# Reshaping a minibinder against an Orientia TPR protein

The target was TPR repeat-containing protein 07 from Orientia, possibly just one domain of it. Its site was largely helical, mixing aromatic side chains with asparagines and charged residues.

Target sequence: MQDKARLAEKHFYVGVSFLKLNKYQEAIENFDLAIKYKPNYSEAYVNKGFCLDSLGQQQAAIENFDLAIKYNPNYANAYDNKGFCLGKLGQL

Starting minibinder, 90 residues: ESYKDLVSNAIQLKIMTKRMLKEIEKNIEKNKEKAIAWLELFRRRLERSIRRMDEYEKKDPEDTGELYKLKIFHDRLIRRIERLIKRIKQ

Predicted structure:
């Protein structure tokens, strides 16, 4: 269990490094690995959702923001990201 | 709140704000009420982000300068937002 938690954090860290480089697909792959090792990793879901939205996959992004909210209902960043994503959909 | 989560959230907000500002500056005359609402929402988010980075630095003052640079960028975006709101409301 602690080994899975350390692996989840490792892949989350690598995902954030790719996010800094605007390499969204590579970031998603690492956030997916983080989620594999920690299925309730709200921060990984939000970051994956942000990357999906950046790639134009807005519906998939919303699904990930909802999973982040499910696992942490007090995670303000998940609501902020979802609101921005929905606002773009509603404005068109 | 971990350091990496704080940094990733700040980067996301920077990117979203720059996209929103580019879109508003192109279309400012067409929907001033929506523009102001978006600008004020993002100003509040940027201010909150700076406060969270400040709070983290109080707990762990040994920083590589990454949070400092992000705060400067966020402050610059806040200034740009404030100027645009004033221009719309004139």
């Amino acid at each position: 269990m602690q080994d899975k938690a350390r692996l989840a954090e490792k892949h989350f860290y690598v995902g954030v490094s790719f996010l800094k480089l605007n390499k969204y697909q590579e970031a998603i792959e690492n956030f997916d690995l983080a989620i594999k090792y920690k299925p309730n990793y709200s921060e990984a879901y939000v970051n994956k959702g942000f990357c999906l939205d950046s790639l134009g996959q807005q519906q998939a992004a919303i699904e990930n923001f909802d999973l982040a909210i499910k696992y942490n209902p007090n995670y303000a960043n998940a609501y902020d990201n979802k609101g921005f994503c929905l606002g773009k959909l509603g404005q068109l | 709140e971990s350091y990496k989560d704080l940094v990733s959230n700040a980067i996301q907000l920077k990117i979203m704000t720059k996209r929103m500002l580019k879109e508003i500056e192109k279309n400012i005359e067409k929907n001033k009420e929506k523009a102001i609402a978006w600008l004020e929402l993002f100003r509040r988010r940027l201010e909150r982000s700076i406060r969270r980075m400040d709070e983290y630095e109080k707990k762990d003052p040994e920083d590589t300068g990454e949070l400092y640079k992000l705060k400067i960028f966020h402050d610059r975006l806040i200034r740009r937002i404030e100027r645009l709101i004033k221009r719309i409301k004139q």

The binder's first helix ran from target Phe12 and Tyr13 past Asn47 and Phe50 to Phe84. Its second helix met target Asp80, Phe84 and Gly87, and its third formed a salt bridge to target Lys20.

All structures and outcomes here were computed, not measured. Each candidate was made by editing the current lead, initially the starting binder, and was compared with it.

## Candidate 1

Gln12 to Tyr sharply lowered the predicted affinity. From the first helix, the glutamine had hydrogen-bonded to target Asn47, Asn77 and Asn81 while resting on Phe50. With tyrosine, no reliable pose emerged, perhaps because a large, rigid ring could not fit that space.

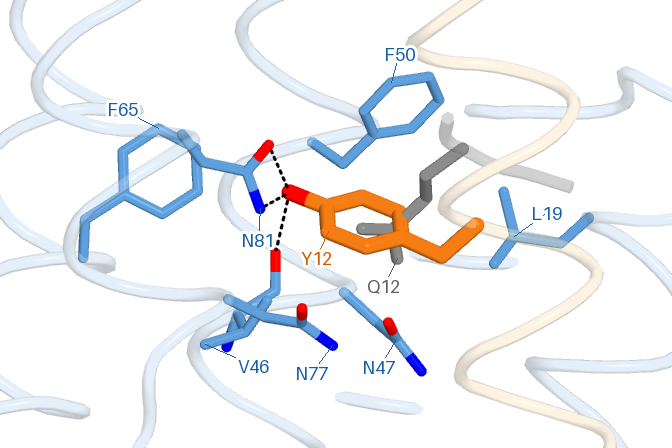
Gln12 to Tyr near target Asn47, Phe50, Asn77 and Asn81, with the old side chain gray, the new one orange and target residues blue. Dashes in these pictures mark polar contacts in a single prediction; only those that persist from model to model count as bonds in the text.

## Candidate 2

Met16 to Phe with Glu66 to Leu appeared to compromise binding in the model. Phe16 kept methionine's contacts with target Phe50 and Phe84 and added Asp80 and Asn81, but Leu66 gave up the salt bridge to target Lys20. The pose shifted, bringing binder Arg19 near the like-charged target Lys88 and pulling the first helix's beginning off target Phe12, Glu43 and Tyr75. Either edit could have been responsible.

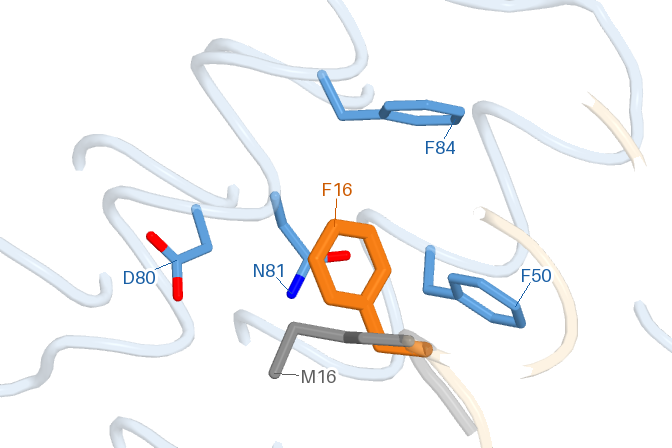
Met16 to Phe near target Phe50, Asp80, Asn81 and Phe84, with the old binder laid onto the new pose.

## Candidate 3

Met16 to Gln gave an improved binder by prediction, and it became the current lead. Glutamine lay against target Phe50 and Phe84 as methionine had, and its amide added a hydrogen bond to Asn81. The likely advantage was a polar partner gained with no packing lost.

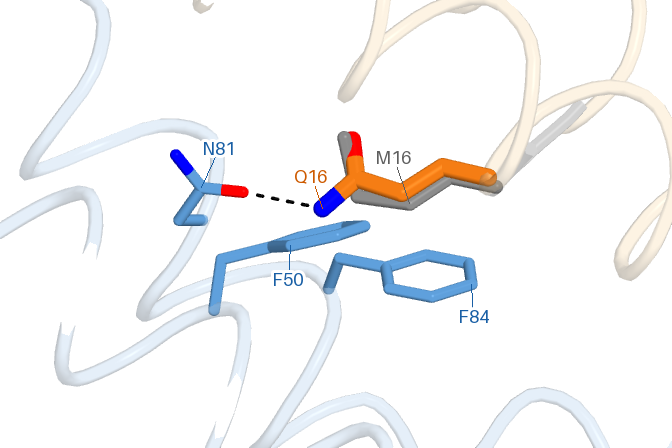
Met16 to Gln among target Phe50, Asn81 and Phe84.

## Candidate 4

Asp5 to Tyr with Met20 to Ile was computed to preserve affinity, and the lead stood. Tyr5 removed a negative charge beside target Glu43 but lost aspartate's hydrogen bond to Tyr75. Ile20 left target Leu89 and only grazed Phe84, while binder Glu23 and Trp38 also came off Leu89. Relief of repulsion may have offset these losses.

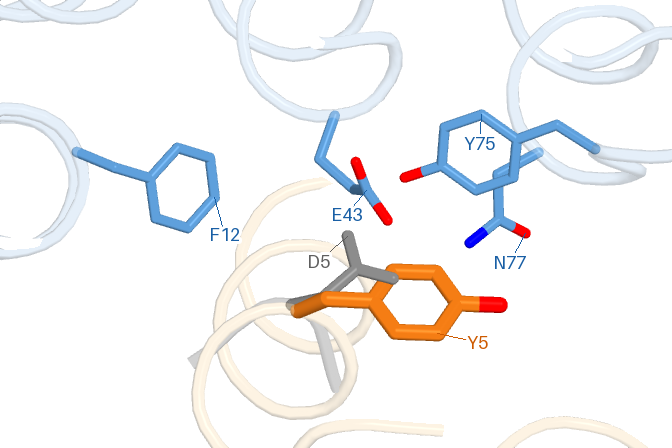
Asp5 to Tyr near target Phe12, Glu43 and Tyr75.

## Candidate 5

Lys4 to Ala with Val7 to Ile was expected to strengthen binding, and both edits were carried forward. Alanine still sat against target Phe12 and Tyr13, so that contact did not need a long, charged chain. Ile7 just reached target Val16 and Lys20, where valine had made no lasting contact. These small differences did not reveal which edit mattered.

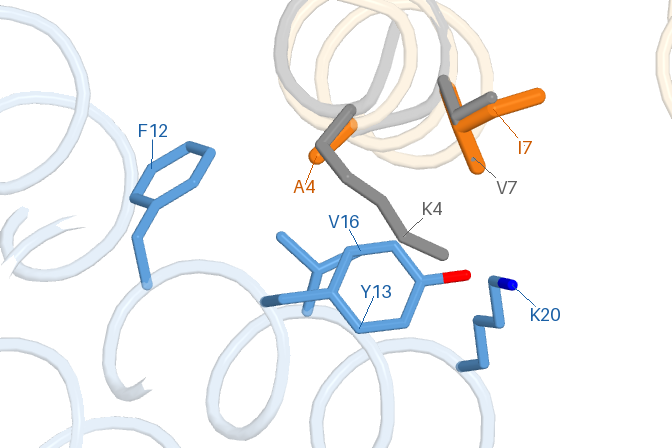
Lys4 to Ala and Val7 to Ile facing target Phe12, Tyr13, Val16 and Lys20.

## Candidate 6

The predicted consequence of Trp38 to Met was a loss of affinity. From the second helix, tryptophan had covered target Phe84 and Gly87, whereas methionine found no stable contact. A glycine leaves the helix surface exposed, and in this setting the broad indole probably covered it better.

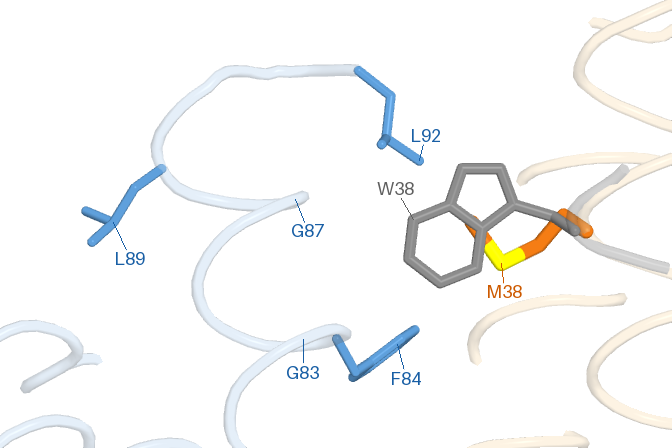
Trp38 to Met near target Phe84 and Gly87.

## Candidate 7

Ala4 to Leu, Asp5 to Glu and Lys30 to Arg together neither raised nor lowered the predicted affinity, and were not kept. Leu4 met target Phe12 and Tyr13 just as alanine had. Glu5 retained the like charge beside target Glu43, while losing contact with Phe12 and the hydrogen bond to Tyr75. Position 30, in a loop, stayed clear of the target.

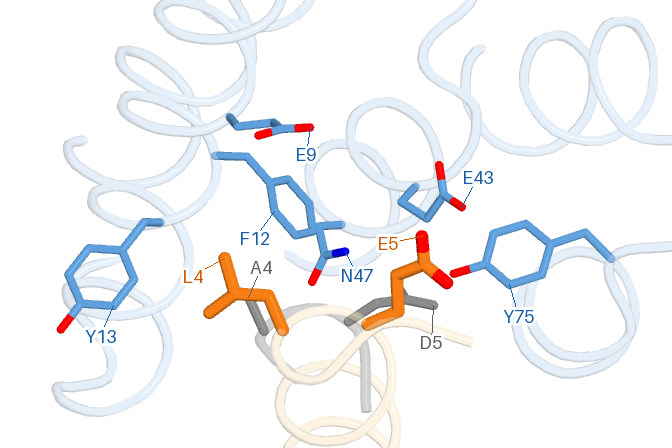
Ala4 to Leu and Asp5 to Glu near target Phe12, Tyr13, Glu43 and Tyr75.

## Candidate 8

Lys32 to Asn appeared neutral in the model, leaving the lead unchanged. Neither side chain at this second-helix position engaged the target, which probably explained the indifference.

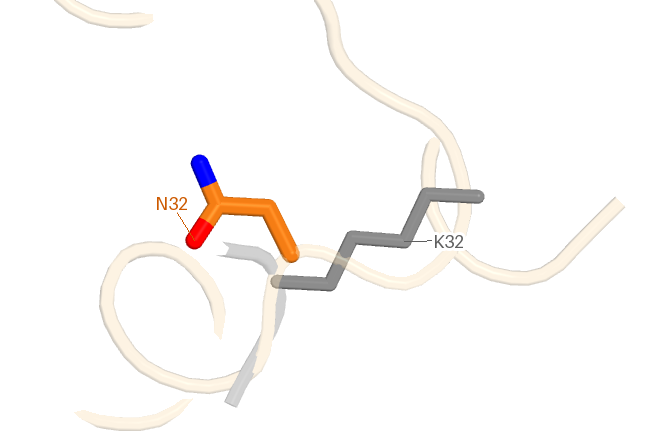
Lys32 to Asn, with no target residue close enough to be drawn.

## Candidate 9

Glu1 to Gln, Gln12 to Ile and Phe42 to Gln yielded a better predicted binder, which became the current lead. Ile12 traded glutamine's hydrogen bonds for packing against target Leu19, Asn47 and Phe50, suggesting that a compact hydrophobic group could serve here. Gln42 stayed on target Phe84, and Gln1 brushed Asn77.

Elsewhere, binder Met20 reached target Phe84, Arg52 hydrogen-bonded to target Asn77, and Trp38 moved from target Gly87 to Lys88. No single edit could be credited.

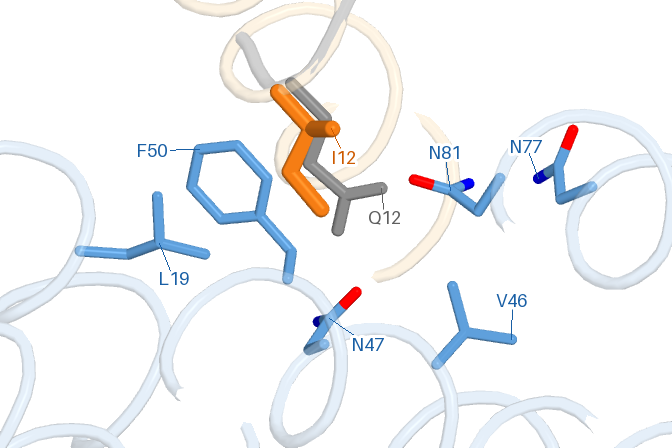
Gln12 to Ile among target Leu19, Asn47, Phe50, Asn77 and Asn81.

## Candidate 10

Asn9 to Leu with Ile12 to Trp was computed to lower affinity severely. No credible complex was predicted. Leucine could not reproduce asparagine's hydrogen bond to target Asn77, and tryptophan put a large ring where isoleucine had fitted against target Leu19, Asn47 and Phe50. The earlier tyrosine result made crowding at position 12 plausible, though Leu9 may have contributed.

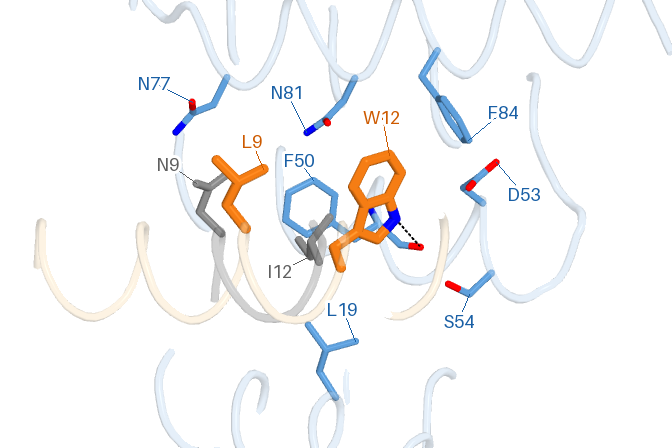
Asn9 to Leu and Ile12 to Trp near target Leu19, Phe50, Asn77 and Asn81.

## Candidate 11

Glu66 to Gln was expected to make binding neither stronger nor weaker, so the lead kept glutamate. The third helix's salt bridge to target Lys20 became a hydrogen bond. A neutral polar partner apparently served that lysine about as well as a charged one.

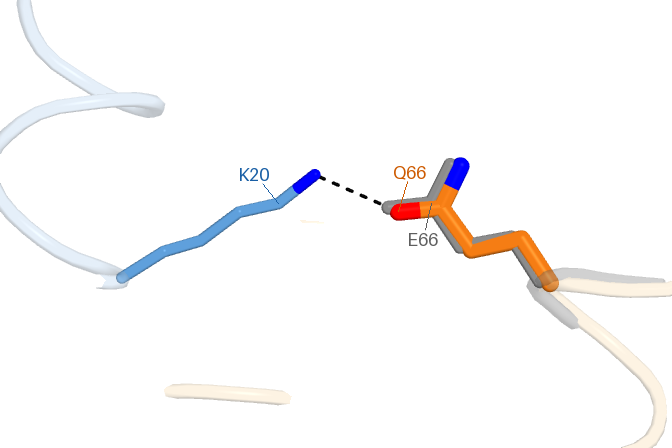
Glu66 to Gln beside target Lys20.

## Candidate 12

For Ile7 to Leu with Asn27 to Ser, the modelled consequence was a large loss of affinity. Isoleucine had lightly touched target Val16 and Lys20, and leucine retained only the latter. Loop position 27 contacted nothing on the target before or after. So small a contact change did not explain the drop.

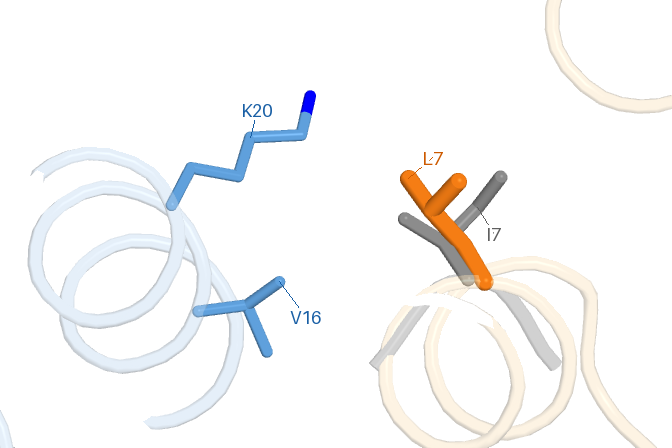
Ile7 to Leu near target Val16 and Lys20.

## Candidate 13

Ile11 to Tyr left the predicted affinity about where it was, and was not adopted. Isoleucine had packed against target Leu19 and Lys20, while tyrosine lay against Lys20 alone. This first-helix position seemed to have room for a ring, unlike its neighbour at 12, but gained nothing from it.

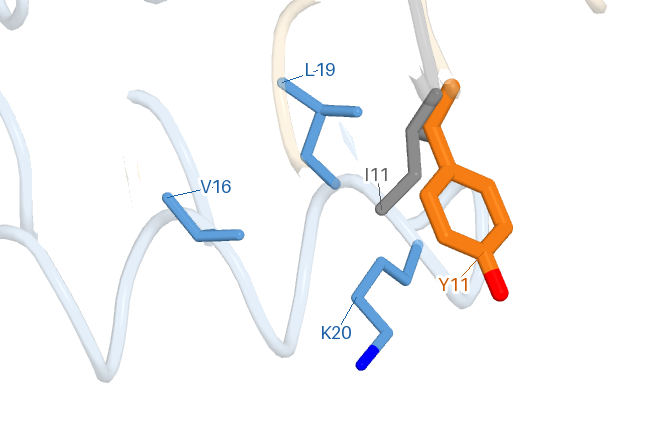
Ile11 to Tyr near target Val16, Leu19 and Lys20.

## Candidate 14

Ser8 to Gly with Trp38 to Met appeared to have little computed effect, and the lead stood. Glycine lost serine's hydrogen bond to target Asn47 and only skimmed Val16, Leu19 and Asn47, while binder Ile7 settled onto target Val16. Binder Arg52 lost its bond to target Asn77. This time Met38 did find contacts, lying on target Lys88 and Leu89 where tryptophan had met Phe84 and Lys88. Its effect seemed to depend on its surroundings.

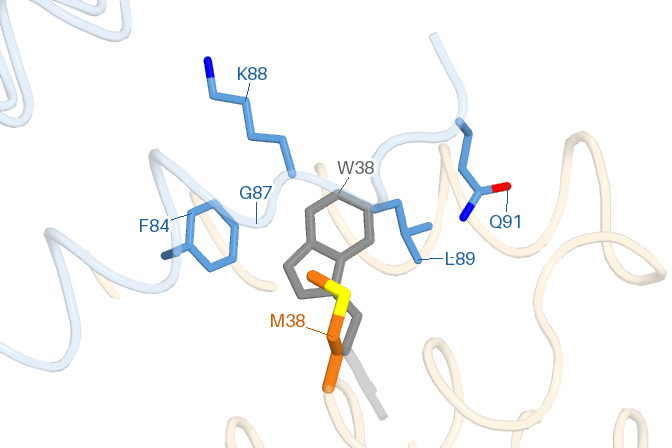
Trp38 to Met near target Phe84, Lys88 and Leu89.

## Candidate 15

Tyr3 to Met, Ala35 to Thr and Arg45 to Tyr produced a much poorer binder by prediction. Positions 3 and 35 made no steady target contact in either form, and Tyr45 packed on target Asp80 as arginine had. The contacts did not account for the result. Removing a positive charge beside the aspartate might have hurt, as might changes within the binder itself.

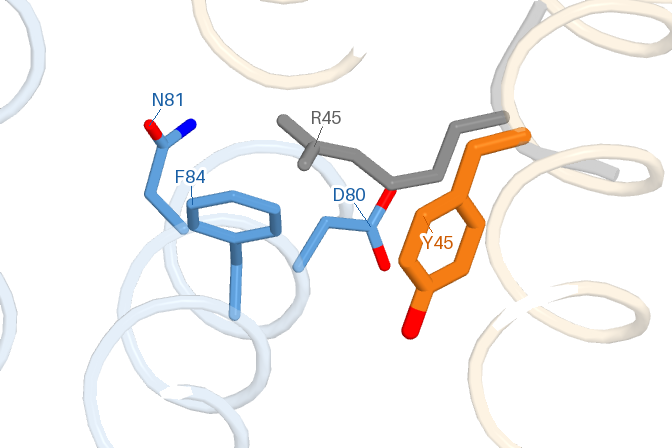
Arg45 to Tyr near target Asp80, Asn81 and Phe84.

## Candidate 16

Asp5 to Ala, Trp38 to Met and Leu41 to Phe were together computed to enhance affinity, and all entered the current lead. Ala5 gave up the hydrogen bond to target Tyr75, but packed on Phe12 and Glu43 without charge repulsion. Phe41 spread over target Asp80, Gly83 and Phe84, where leucine had made no lasting contact. Met38 lay on target Phe84 and Gly87, in place of tryptophan's Phe84 and Lys88.

Since Met38 had not helped before, the new ring and the removed charge were plausible contributors, although neither was tested alone.

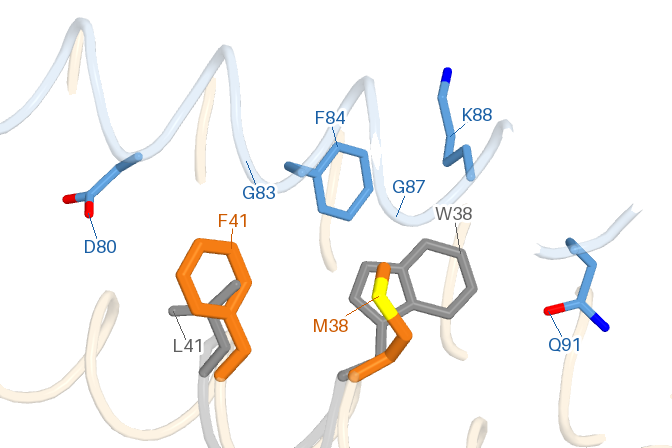
Trp38 to Met and Leu41 to Phe along target Asp80, Gly83, Phe84 and Gly87.

## Candidate 17

Ala4 to Phe with Gln16 to Ile was expected to weaken binding greatly. Phe4 met the same target residues as alanine, Phe12 and Tyr13. Ile16 stayed on target Phe50 and Phe84 but could not hydrogen-bond to Asn81. Binder Ile11 also left target Leu19, and Met38 left target Phe84 and Gly87. Losing the amide was a reasonable suspect, given its earlier benefit, but the bulk at position 4 could not be excluded.

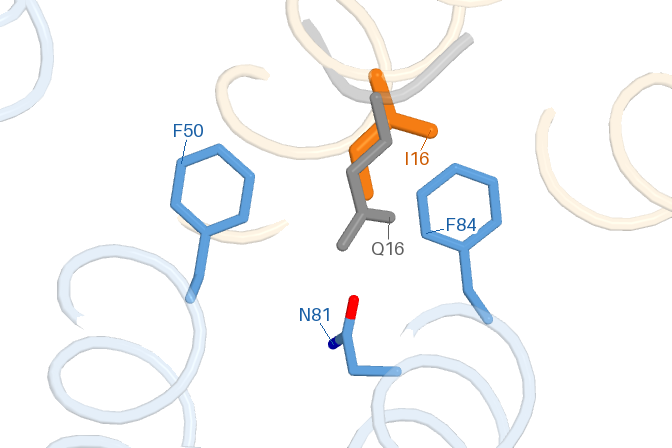
Gln16 to Ile among target Phe50, Asn81 and Phe84.

## Candidate 18

Ile12 to Leu, Arg19 to Glu and Phe41 to Pro brought a steep loss in modelled affinity. Leu12 kept target Leu19 and Phe50 but lost Asn47. Glu19 exchanged arginine's hydrogen bonds to target Tyr24 and Ser54 for a salt bridge to Lys88. Pro41 lost the ring's contacts with target Asp80, Gly83 and Phe84, and may have distorted the second helix, since proline lacks a backbone hydrogen-bond donor. Binder Ala5 and Met38 also lost packing, so blame could not be assigned to one edit.

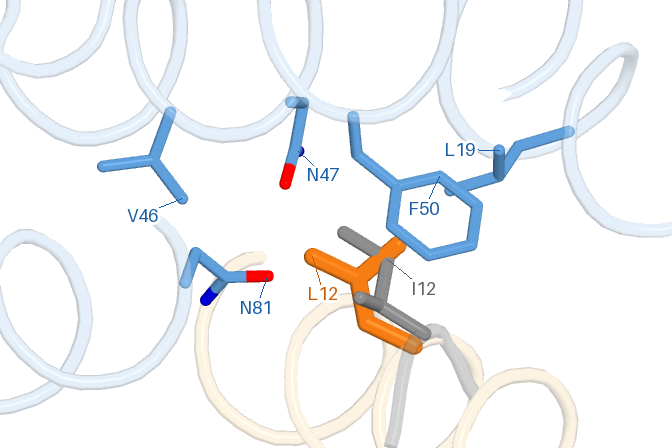
Ile12 to Leu near target Leu19, Asn47 and Phe50.

## Candidate 19

Phe41 to Tyr, Gln42 to Glu and Arg48 to Leu lowered the predicted affinity. Tyr41 hydrogen-bonded to target Asp80 but no longer packed along Asp80, Gly83 and Phe84. Glu42 kept only a faint contact with target Phe84, and Leu48 abandoned the salt bridge to Asp80. Binder Met38 came off target Phe84 and Gly87, and Arg52 off target Asn77. The new hydrogen bond apparently could not repay this general loosening of the second helix.

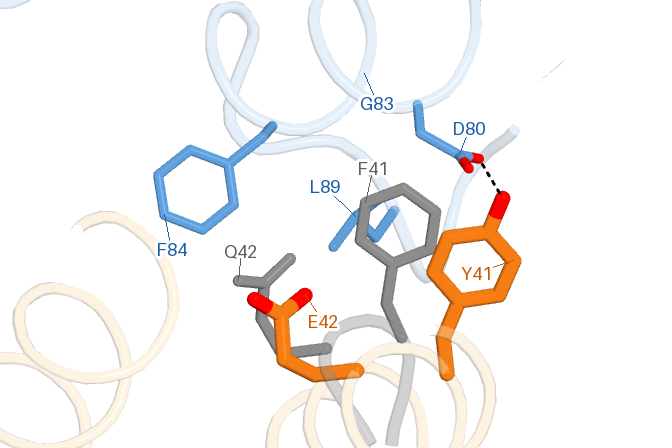
Phe41 to Tyr and Gln42 to Glu near target Asp80, Gly83 and Phe84.

## What the target wanted

Candidate 16 was the best design overall, with a confidently modelled interface and far better predicted binding than the start. It carried Gln1, Ala4, Ala5, Ile7, Ile12, Gln16, Met38, Phe41 and Gln42 as its edits.

Final sequence: QSYAALISNAIILKIQTKRMLKEIEKNIEKNKEKAIAMLEFQRRRLERSIRRMDEYEKKDPEDTGELYKLKIFHDRLIRRIERLIKRIKQ

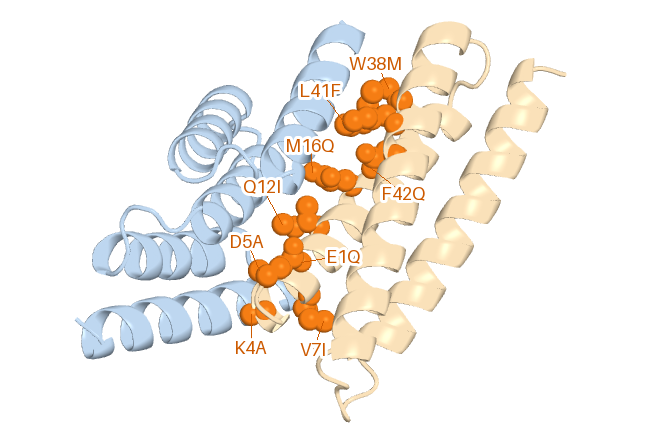
The whole final complex, with the target pale blue, the binder pale orange and side chains that differ from the start as orange spheres.

On the first helix, the predictions favored a compact side chain at 12, with isoleucine against target Leu19, Asn47 and Phe50. They also favored glutamine at 16, which packed on target Phe50 and Phe84 while bonding to Asn81, and was the only gain traced to a single edit. Alanines at 4 and 5 sufficed against target Phe12, Tyr13 and Glu43. Binder Ile11 and Ile15 added packing, and Ser8, Asn9 and Arg19 supplied hydrogen bonds.

On the second helix, the favored arrangement covered target Gly83, Phe84 and Gly87 with hydrophobic side chains, Phe41 beside Met38. Binder Arg45 and Arg48 faced target Asp80, and Arg52 bonded to target Asn77. On the third helix, either glutamate or glutamine at 66 suited target Lys20.

The predictions argued most clearly against a large aromatic ring at 12. More tentatively, because those edits came in combinations, they disfavored purely hydrophobic replacements for Gln16, proline or tyrosine at 41, and removal of the arginines facing target Asp80.